The target is a bacterial toxin of the BrnT family: MPSHPRLDRLVWDDWNRDHLAKHAVLPEEAEEMVAGDPMVRQTSKDRLQVIGPNLTGRILPVVTGRVPNELGAYDVFSARPASRKERDMCRKLKGGSTP

The starting binder is a nanobody, numbered sequentially rather than by an antibody scheme: QVQLVESGGGLVQAGGSLRLSCAASRRTSSIYYMAWFRQAPGKEREFVAKINLRDGSTTYGDSVKGRFTISRDKGKNTVYLQMDSLKPEDTAVYYCAALLKSDVPRGFRLTRYWGQGTQVTVSS

Predicted starting complex, target first:
């Protein structure tokens, strides 16, 4: 398993809340997902992709960016309902996992 | 830091009822939701029900809607799951969860705590 930087918190502002709302995603859903031990992949020096189910099972891929000078803080760039490929990936990796 | 203690599990015949309880080890206003999940052998953990402790609103999984009721004890961080019209398919370990909300700079964080689970077995 590749290591990734620690993700301690998501950063919210009016722009990213409005952006997520266009995809019918609430900040609470993203936070539920992050609290649930999601898959985290570093996709570039400053980017993490975070994906997993929210509390009710909705799979949410969230793209984040590192906040300079704030260890563990990540801006939310996008979140949307998972694609079929992303749902399949999560099912394969999470389907046999402990609670 | 919160510990959750479930109780009320057991063996019951199909069509019967059970009531599960989950008590948080300390009272705190930071508990945002309390919820029930279940996991049958060889299956994924499944959402059962949640209750928002601030406004009392509830959400149920499709497989239990109409048969299960989540509720809370006023003034306490204790929640109940009333399970009626039980079916063999409801057999599982039932887990209580609490989601605590913390304020952080420019946002909030949810932290999930789990109980150890209580076994429910529904015989035909």
């Amino acid at each position: 398993m590749p290591s990734h930087p620690r993700l301690d918190r998501l950063v919210w502002d009016d722009w990213n809340r409005d952006h997520l709302a266009k995809h019918a995603v609430l900040p609470e859903e993203a936070e539920e997902m992050v609290a649930g031990d999601p898959m985290v992949r570093q996709t570039s020096k400053d980017r993490l992709q975070v994906i997993g189910p929210n509390l009710t099972g909705r799979i949410l891929p969230v793209v984040t960016g590192r906040v300079p000078n704030e260890l563990g803080a990540y801006d939310v760039f996008s979140a949307r309902p998972a694609s079929r490929k992303e749902r399949d990936m999560c099912r394969k990796l999470k389907g046999g996992s402990t609670p | 830091q919160v510990q959750l203690v479930e109780s009320g599990g057991g063996l019951v015949q199909a069509g019967g009822s059970l009531r599960l309880s989950c008590a948080a080890s300390r009272r705190t206003s930071s508990i945002y939701y309390m919820a029930w999940f279940r996991q049958a052998p060889g299956k994924e953990r499944e959402f059962v029900a949640k209750i928002n402790l601030r406004d009392g609103s509830t959400t149920y999984g499709d497989s239990v809607k109409g048969r299960f009721t989540i509720s809370r004890d006023k003034g306490k961080n204790t929640v109940y799951l009333q399970m009626d019209s039980l079916k063999p398919e409801d057999t599982a370990v039932y887990y209580c969860a609490a989601l605590l909300k913390s304020d952080v700079p420019r946002g909030f964080r949810l932290t999930r705590y789990w109980g150890q689970g209580t076994q429910v077995t529904v015989s035909s």

The site centers on a target helix bearing acidic E28, E31 and E32 beside the small, nonpolar A35. The nanobody's CDR3 loop covers this helix and reaches the strand around target R9, while its framework residues F37 and F47 rest against target L55 and T56. All structures and binding outcomes here are predictions, with no measurements behind them. Each candidate is built from and compared with the reference, the best design so far.

## Candidate 1

R106M/L110Y alters two CDR3 residues. R106 forms a salt bridge with target E70, touches V11, shares a backbone hydrogen bond with W12 and lies near the like-charged R9. L110 rests against target E31 and E32. The candidate is predicted to bind far worse and cannot be placed reliably. Either the lost charge or the bulkier ring could be responsible.

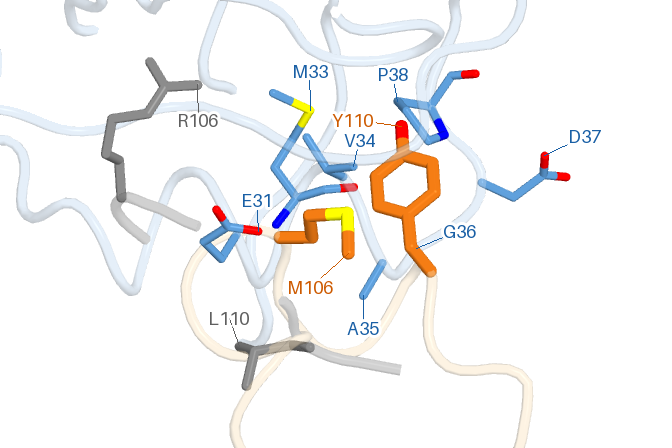
R106M/L110Y is overlaid on the reference pose near target E31, V34 and A35, with old side chains gray, new ones orange and target residues blue. Dashes in these pictures mark polar contacts in a single prediction; only those that persist from model to model count as bonds in the text.

## Candidate 2

In V104T/R106S/F108Y/R112E, three more contacts change alongside R106. V104 touches target R9, F108 covers target P27, E28 and E31, and R112 meets target A35 and hydrogen-bonds to the E32 backbone. The set is predicted to weaken binding greatly, leaving no dependable pose. A glutamate facing the acidic helix is one plausible cause.

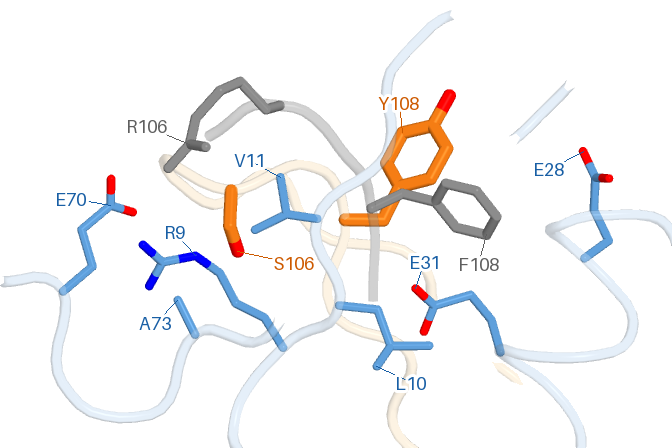
F108Y and R106S are overlaid near target R9, E28, E31 and E70.

## Candidate 3

Y32E/L99D replaces a CDR1 tyrosine that grazes target E28 and a CDR3 leucine lying against target L55. The result is a much poorer predicted binder, of uncertain orientation. Two added carboxylates probably suit neither the acidic helix nor the hydrophobic surface beside it.

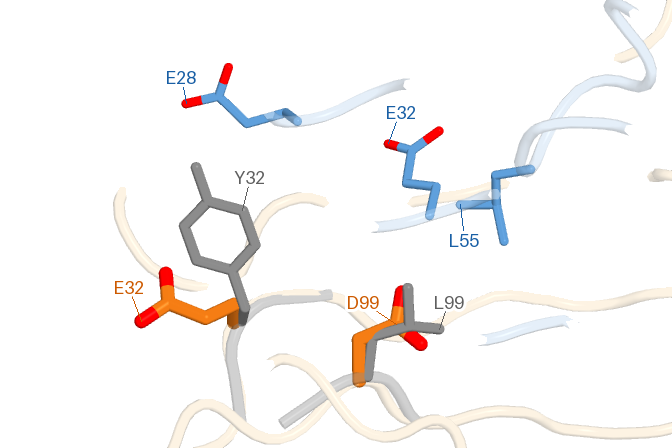
L99D and Y32E are overlaid near target E28, E32 and L55.

## Candidate 4

L110N changes only the leucine against target E31 and E32. It is predicted to destabilize the complex severely, and no clear arrangement emerges. Asparagine is similar in size but polar, which suggests that this position needs nonpolar contact. Even glutamates offer such contact along their hydrocarbon stems.

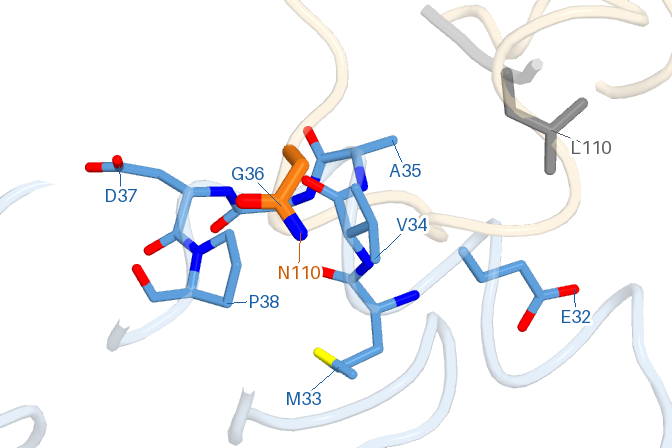
L110N is overlaid near target E32, V34 and A35.

## Candidate 5

P105E replaces the CDR3 proline touching target R9. The candidate is predicted to bind far more weakly, and its contacts are unresolved. Although glutamate could pair with arginine, proline's restraint on the loop may be worth more.

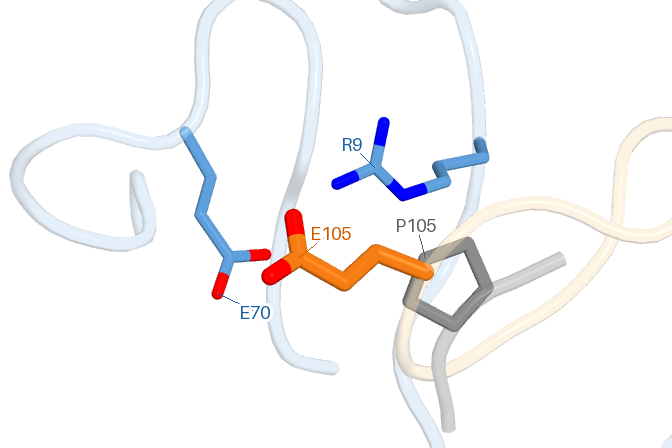
P105E is shown with target R9 and E70.

## Candidate 6

P105V/G107S/L110K changes that proline, a glycine that brushes target W12, and the leucine on the helix. Together they are predicted to weaken binding sharply, with no settled pose. Losing either P105 or L110 might suffice, given the single changes in candidates 4 and 5.

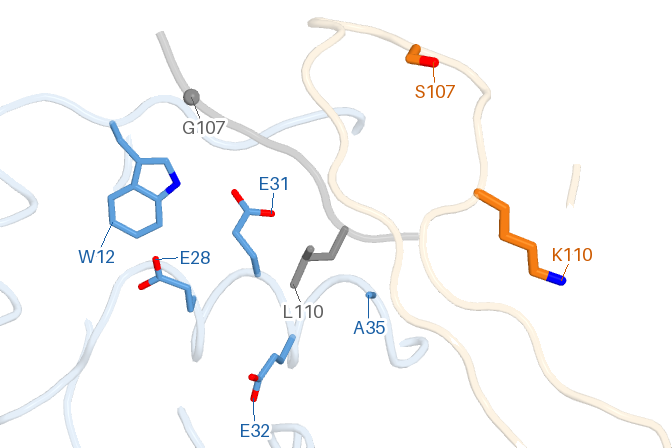
L110K and G107S are overlaid near target W12, E31 and E32.

## Candidate 7

R106V removes the arginine that reaches target V11, W12 and E70. This change alone is predicted to destabilize the complex greatly, and placement becomes unreliable. In its present arrangement, the loop may depend on the salt bridge or tolerate a branched side chain poorly.

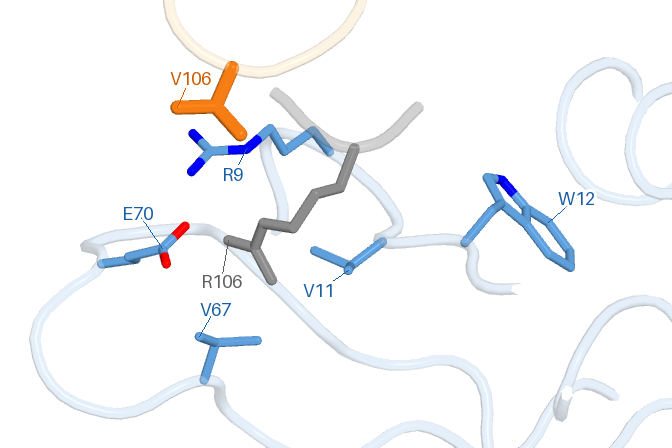
R106V is overlaid near target R9, V11, W12 and E70.

## Candidate 8

R112K exchanges the arginine that touches target A35 and hydrogen-bonds to the E32 backbone. The candidate is predicted to bind better and becomes the reference. Lysine keeps the charge but loses the hydrogen bond, only skimming target A35, G36 and L55. These contacts do not explain the gain.

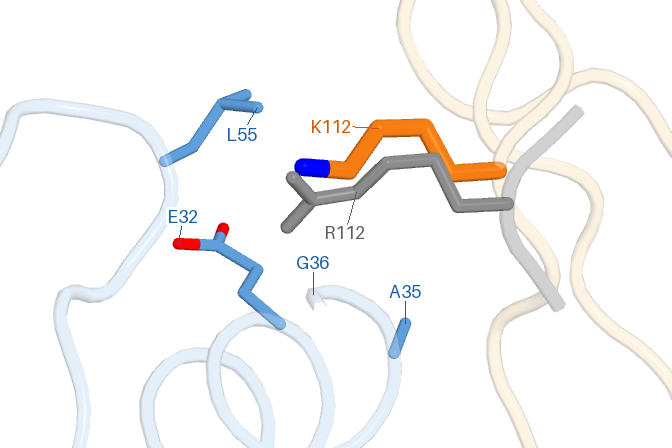
R112K is shown with target E32, A35, G36 and L55.

## Candidate 9

K50Y/T59A/F108R changes the phenylalanine over the helix and two CDR2 residues. K50 pairs with target E32 and touches L55, while T59 grazes target T56. The candidate is predicted to bind much worse, without a trustworthy pose. Loss of the salt bridge, the aromatic contact or both is a likely reason.

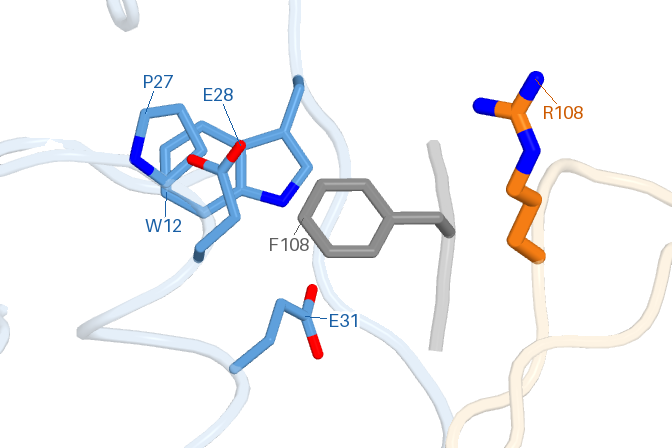
F108R is overlaid near target P27, E28 and E31.

## Candidate 10

K50I/R106V/F108H/R109H replaces the partners of target E32 and E70, the same phenylalanine, and an arginine lightly touching target D8 and E31. This is a far poorer predicted binder, with no clear placement. It includes R106V, already unfavorable alone, and shedding positive charge near an acidic surface probably adds to the cost.

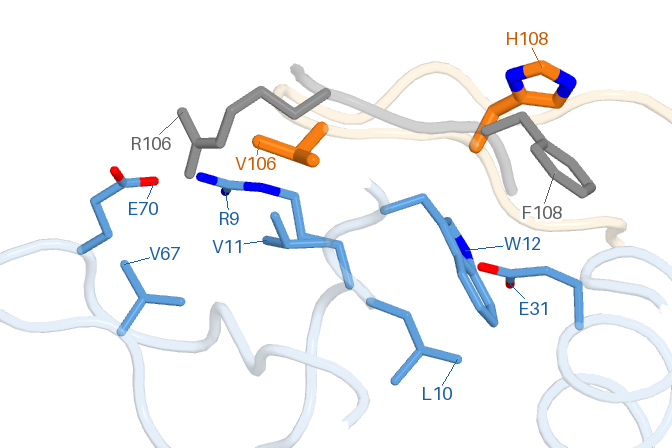
F108H and R106V are overlaid near target R9, W12, E31 and E70.

## Candidate 11

L99I/K112I alters the leucine against target L55 and the lysine skimming target A35, G36 and L55. The pair is predicted to strengthen binding and is carried forward. I99 keeps the L55 contact, I112 settles against A35, and binder Y33 gains a hydrogen bond to target E28. Isoleucine plausibly suits this nonpolar patch better than lysine, though neither change is tested alone.

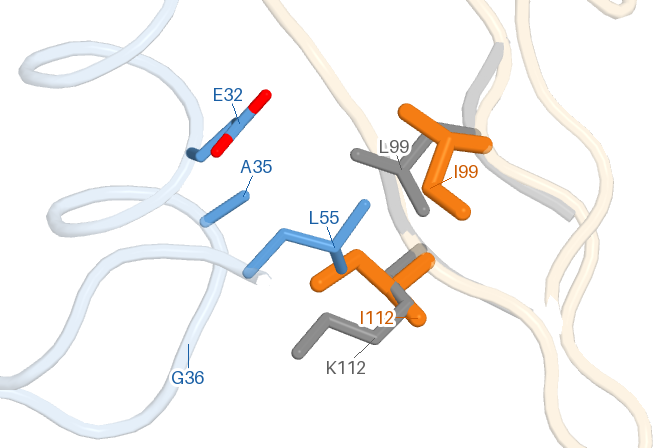
K112I and L99I are shown with target A35, G36 and L55.

## Candidate 12

Y33R/T59Q/V104Q/L110H affects, in order, the new hydrogen bond to target E28 and the contacts with target T56, R9 and the helix. The candidate is predicted to bind much more weakly, and its pose is uncertain. Another polar replacement for L110 is a reasonable suspect.

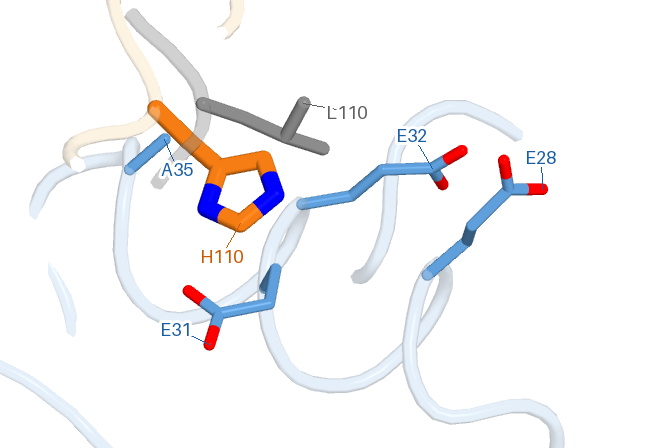
L110H is overlaid near target E31, E32 and A35.

## Candidate 13

Y33I/L53W/R106G removes the partners of target E28 and E70 and enlarges a CDR2 residue with no consistent target contact. The combination is predicted to destabilize the complex greatly. No reliable structure distinguishes the cost of lost polar contacts from that of the tryptophan's bulk.

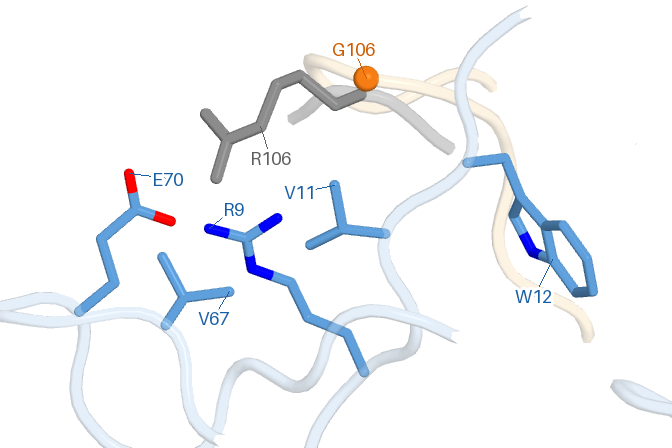
R106G is shown with target R9, V11, W12 and E70.

## Candidate 14

R106V/G107V replaces the arginine paired with target E70 and the glycine beside target W12. The candidate is predicted to bind far worse and finds no definite pose. This echoes R106V alone, and a second branched residue may further restrict the loop.

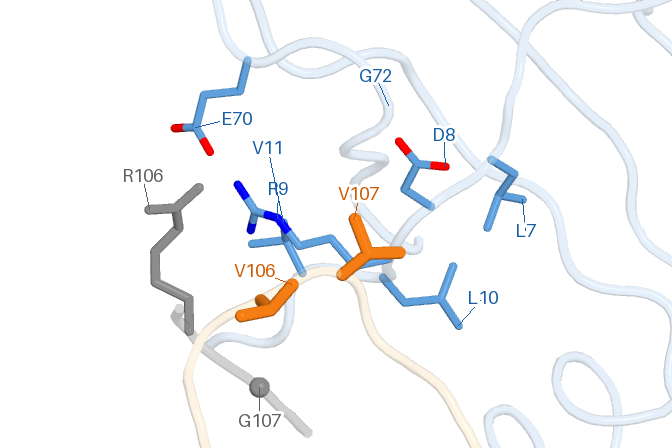
R106V/G107V is overlaid near target R9, V11 and E70.

## Candidate 15

Y33I/V104T/R106G/F108Y changes the tyrosine bonded to target E28 and the CDR3 residues meeting target R9, E70 and the helix. The candidate is predicted to bind more tightly and becomes the reference.

The pose shifts. I33 lies against target E28 and E32, T104 only grazes target R9, and G106 and Y108 have no steady contacts. Binder Y32 moves from target E28 to a hydrogen bond with E31, K50 adds a salt bridge to target E28, and L110 leaves target E32. A closer hold on the helix may make the arginine dispensable. Y33I and R106G also occur in candidate 13, so their effect appears to depend on the accompanying changes.

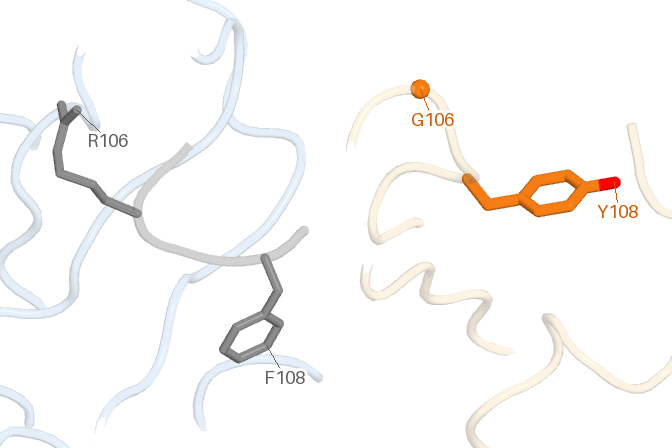
R106G and F108Y are shown with the old binder laid onto the new pose.

## Candidate 16

I99L/S102D/Y108F/I112R restores three starting residues and replaces a serine that brushes target R9. In the reference, I99 touches target E32, A35 and L55, while Y108 has no steady partner. I112 meets target A35 and G36, with a backbone hydrogen bond to A35. The set is predicted to weaken binding greatly.

L99 retains only target E32, and R112 touches target A35 but bonds to the E32 backbone. F108 meets target R9 as P105 leaves it, D102 makes no steady contact, and K50 loses target L55. Thinner coverage of the nonpolar patch is a likely cause.

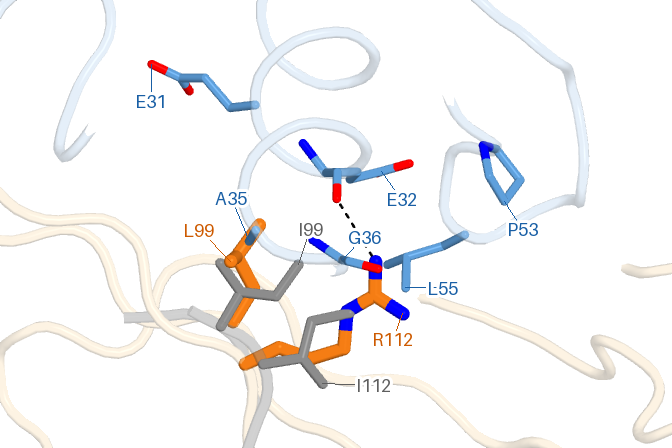
I112R and I99L are shown with target E32, A35, G36 and L55.

## Candidate 17

R54Y/S102D/R109K changes a CDR2 arginine without steady contacts, the serine near target R9, and an arginine that pairs with target D8 but lies close to target R6. The combination is predicted to stabilize the complex and is kept.

K109 preserves the salt bridge without crowding R6, while Y54 and D102 have no consistent partners. Binder Y108 gains contact with target R9, and binder D55 no longer sits near target E28, although K101 loses a salt bridge to target E31. Relief of like-charge repulsion may explain the net gain.

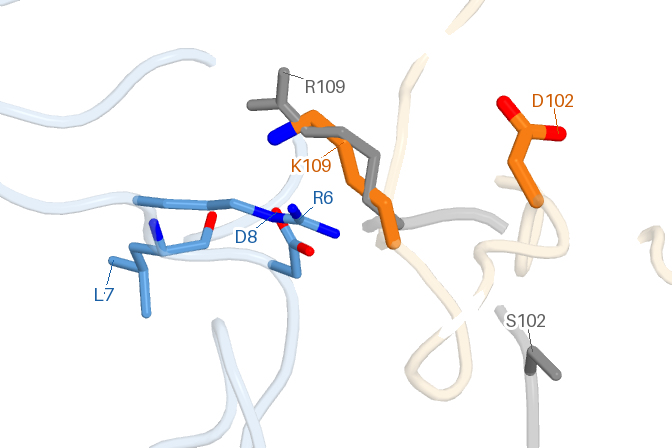
R109K and S102D are shown with target R6, L7 and D8.

## Candidate 18

Y32T/K50H/N52Y alters three partners of the helix. Y32 hydrogen-bonds to target E31, K50 bridges target E28 and E32, and N52 hydrogen-bonds to target E28. The result is a much poorer predicted binder with no dependable pose, probably because the polar network around these glutamates is dismantled.

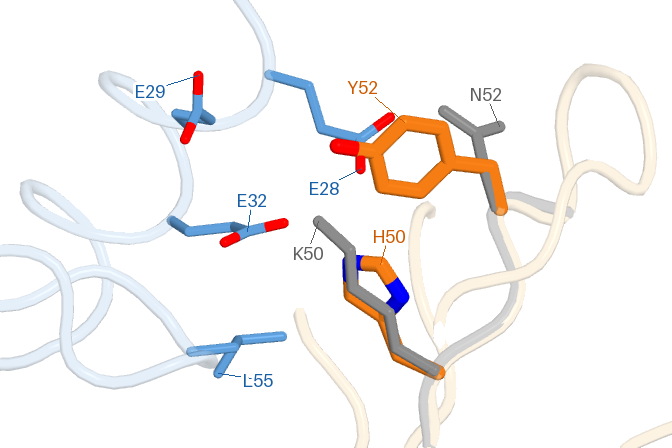
K50H and N52Y are overlaid near target E28, E32 and L55.

## Candidate 19

Y32N/Y108F replaces one tyrosine that lies against and hydrogen-bonds to target E31, and another that touches target R9. The candidate is predicted to bind far more weakly. F108 still meets R9, but N32 has no steady contact and L110 loses target V34. The shorter side chain at binder position 32 is the likelier cause, although Y108F cannot be excluded.

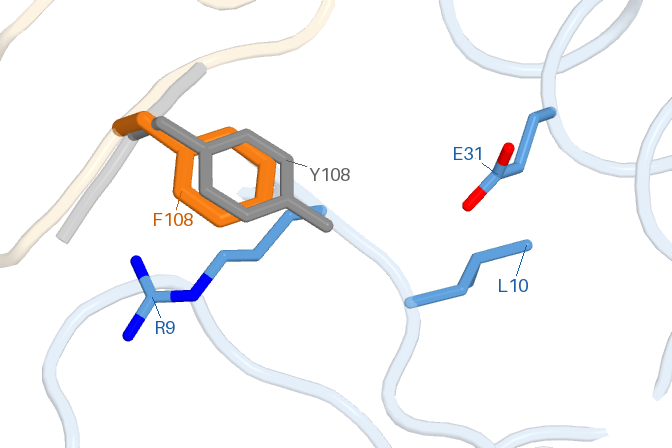
Y108F is shown with target R9, L10 and E31.

## What the target favors

Candidate 17 is the best design overall and is predicted to bind far better than the start, with a confidently modelled interface. It carries Y33I/R54Y/L99I/S102D/V104T/R106G/F108Y/R109K/R112I.

Its sequence is: QVQLVESGGGLVQAGGSLRLSCAASRRTSSIYIMAWFRQAPGKEREFVAKINLYDGSTTYGDSVKGRFTISRDKGKNTVYLQMDSLKPEDTAVYYCAAILKDDTPGGYKLTIYWGQGTQVTVSS

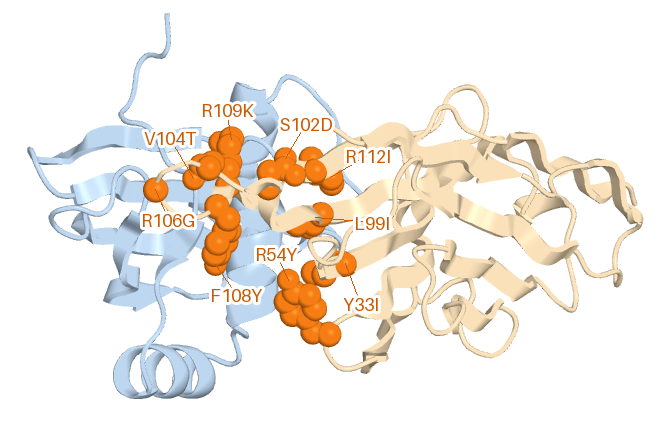
The final complex shows the target in pale blue and the binder in pale orange, with side chains that differ from the start as orange spheres.

The predictions favor hydrogen-bond donors and positive charge around target E28, E31 and E32, supplied by binder Y32, K50 and N52, with nonpolar I33 alongside. They favor hydrophobic cover over target V34, A35 and L55, from aliphatic I99, L110 and I112 and aromatic F37 and F47. At the edge of the site, binder K109 pairs with target D8, the backbones of L110 and G106 hydrogen-bond to target D8 and R9 respectively, and the Y108 ring lies against R9. Most of the retained changes arrive in groups, so their individual value remains an inference.

The predictions disfavor polar replacements for L110, glutamate in place of P105 and valine at binder position 106. They also disfavor combinations that remove Y32 or K50 or turn new carboxylates toward the acidic helix.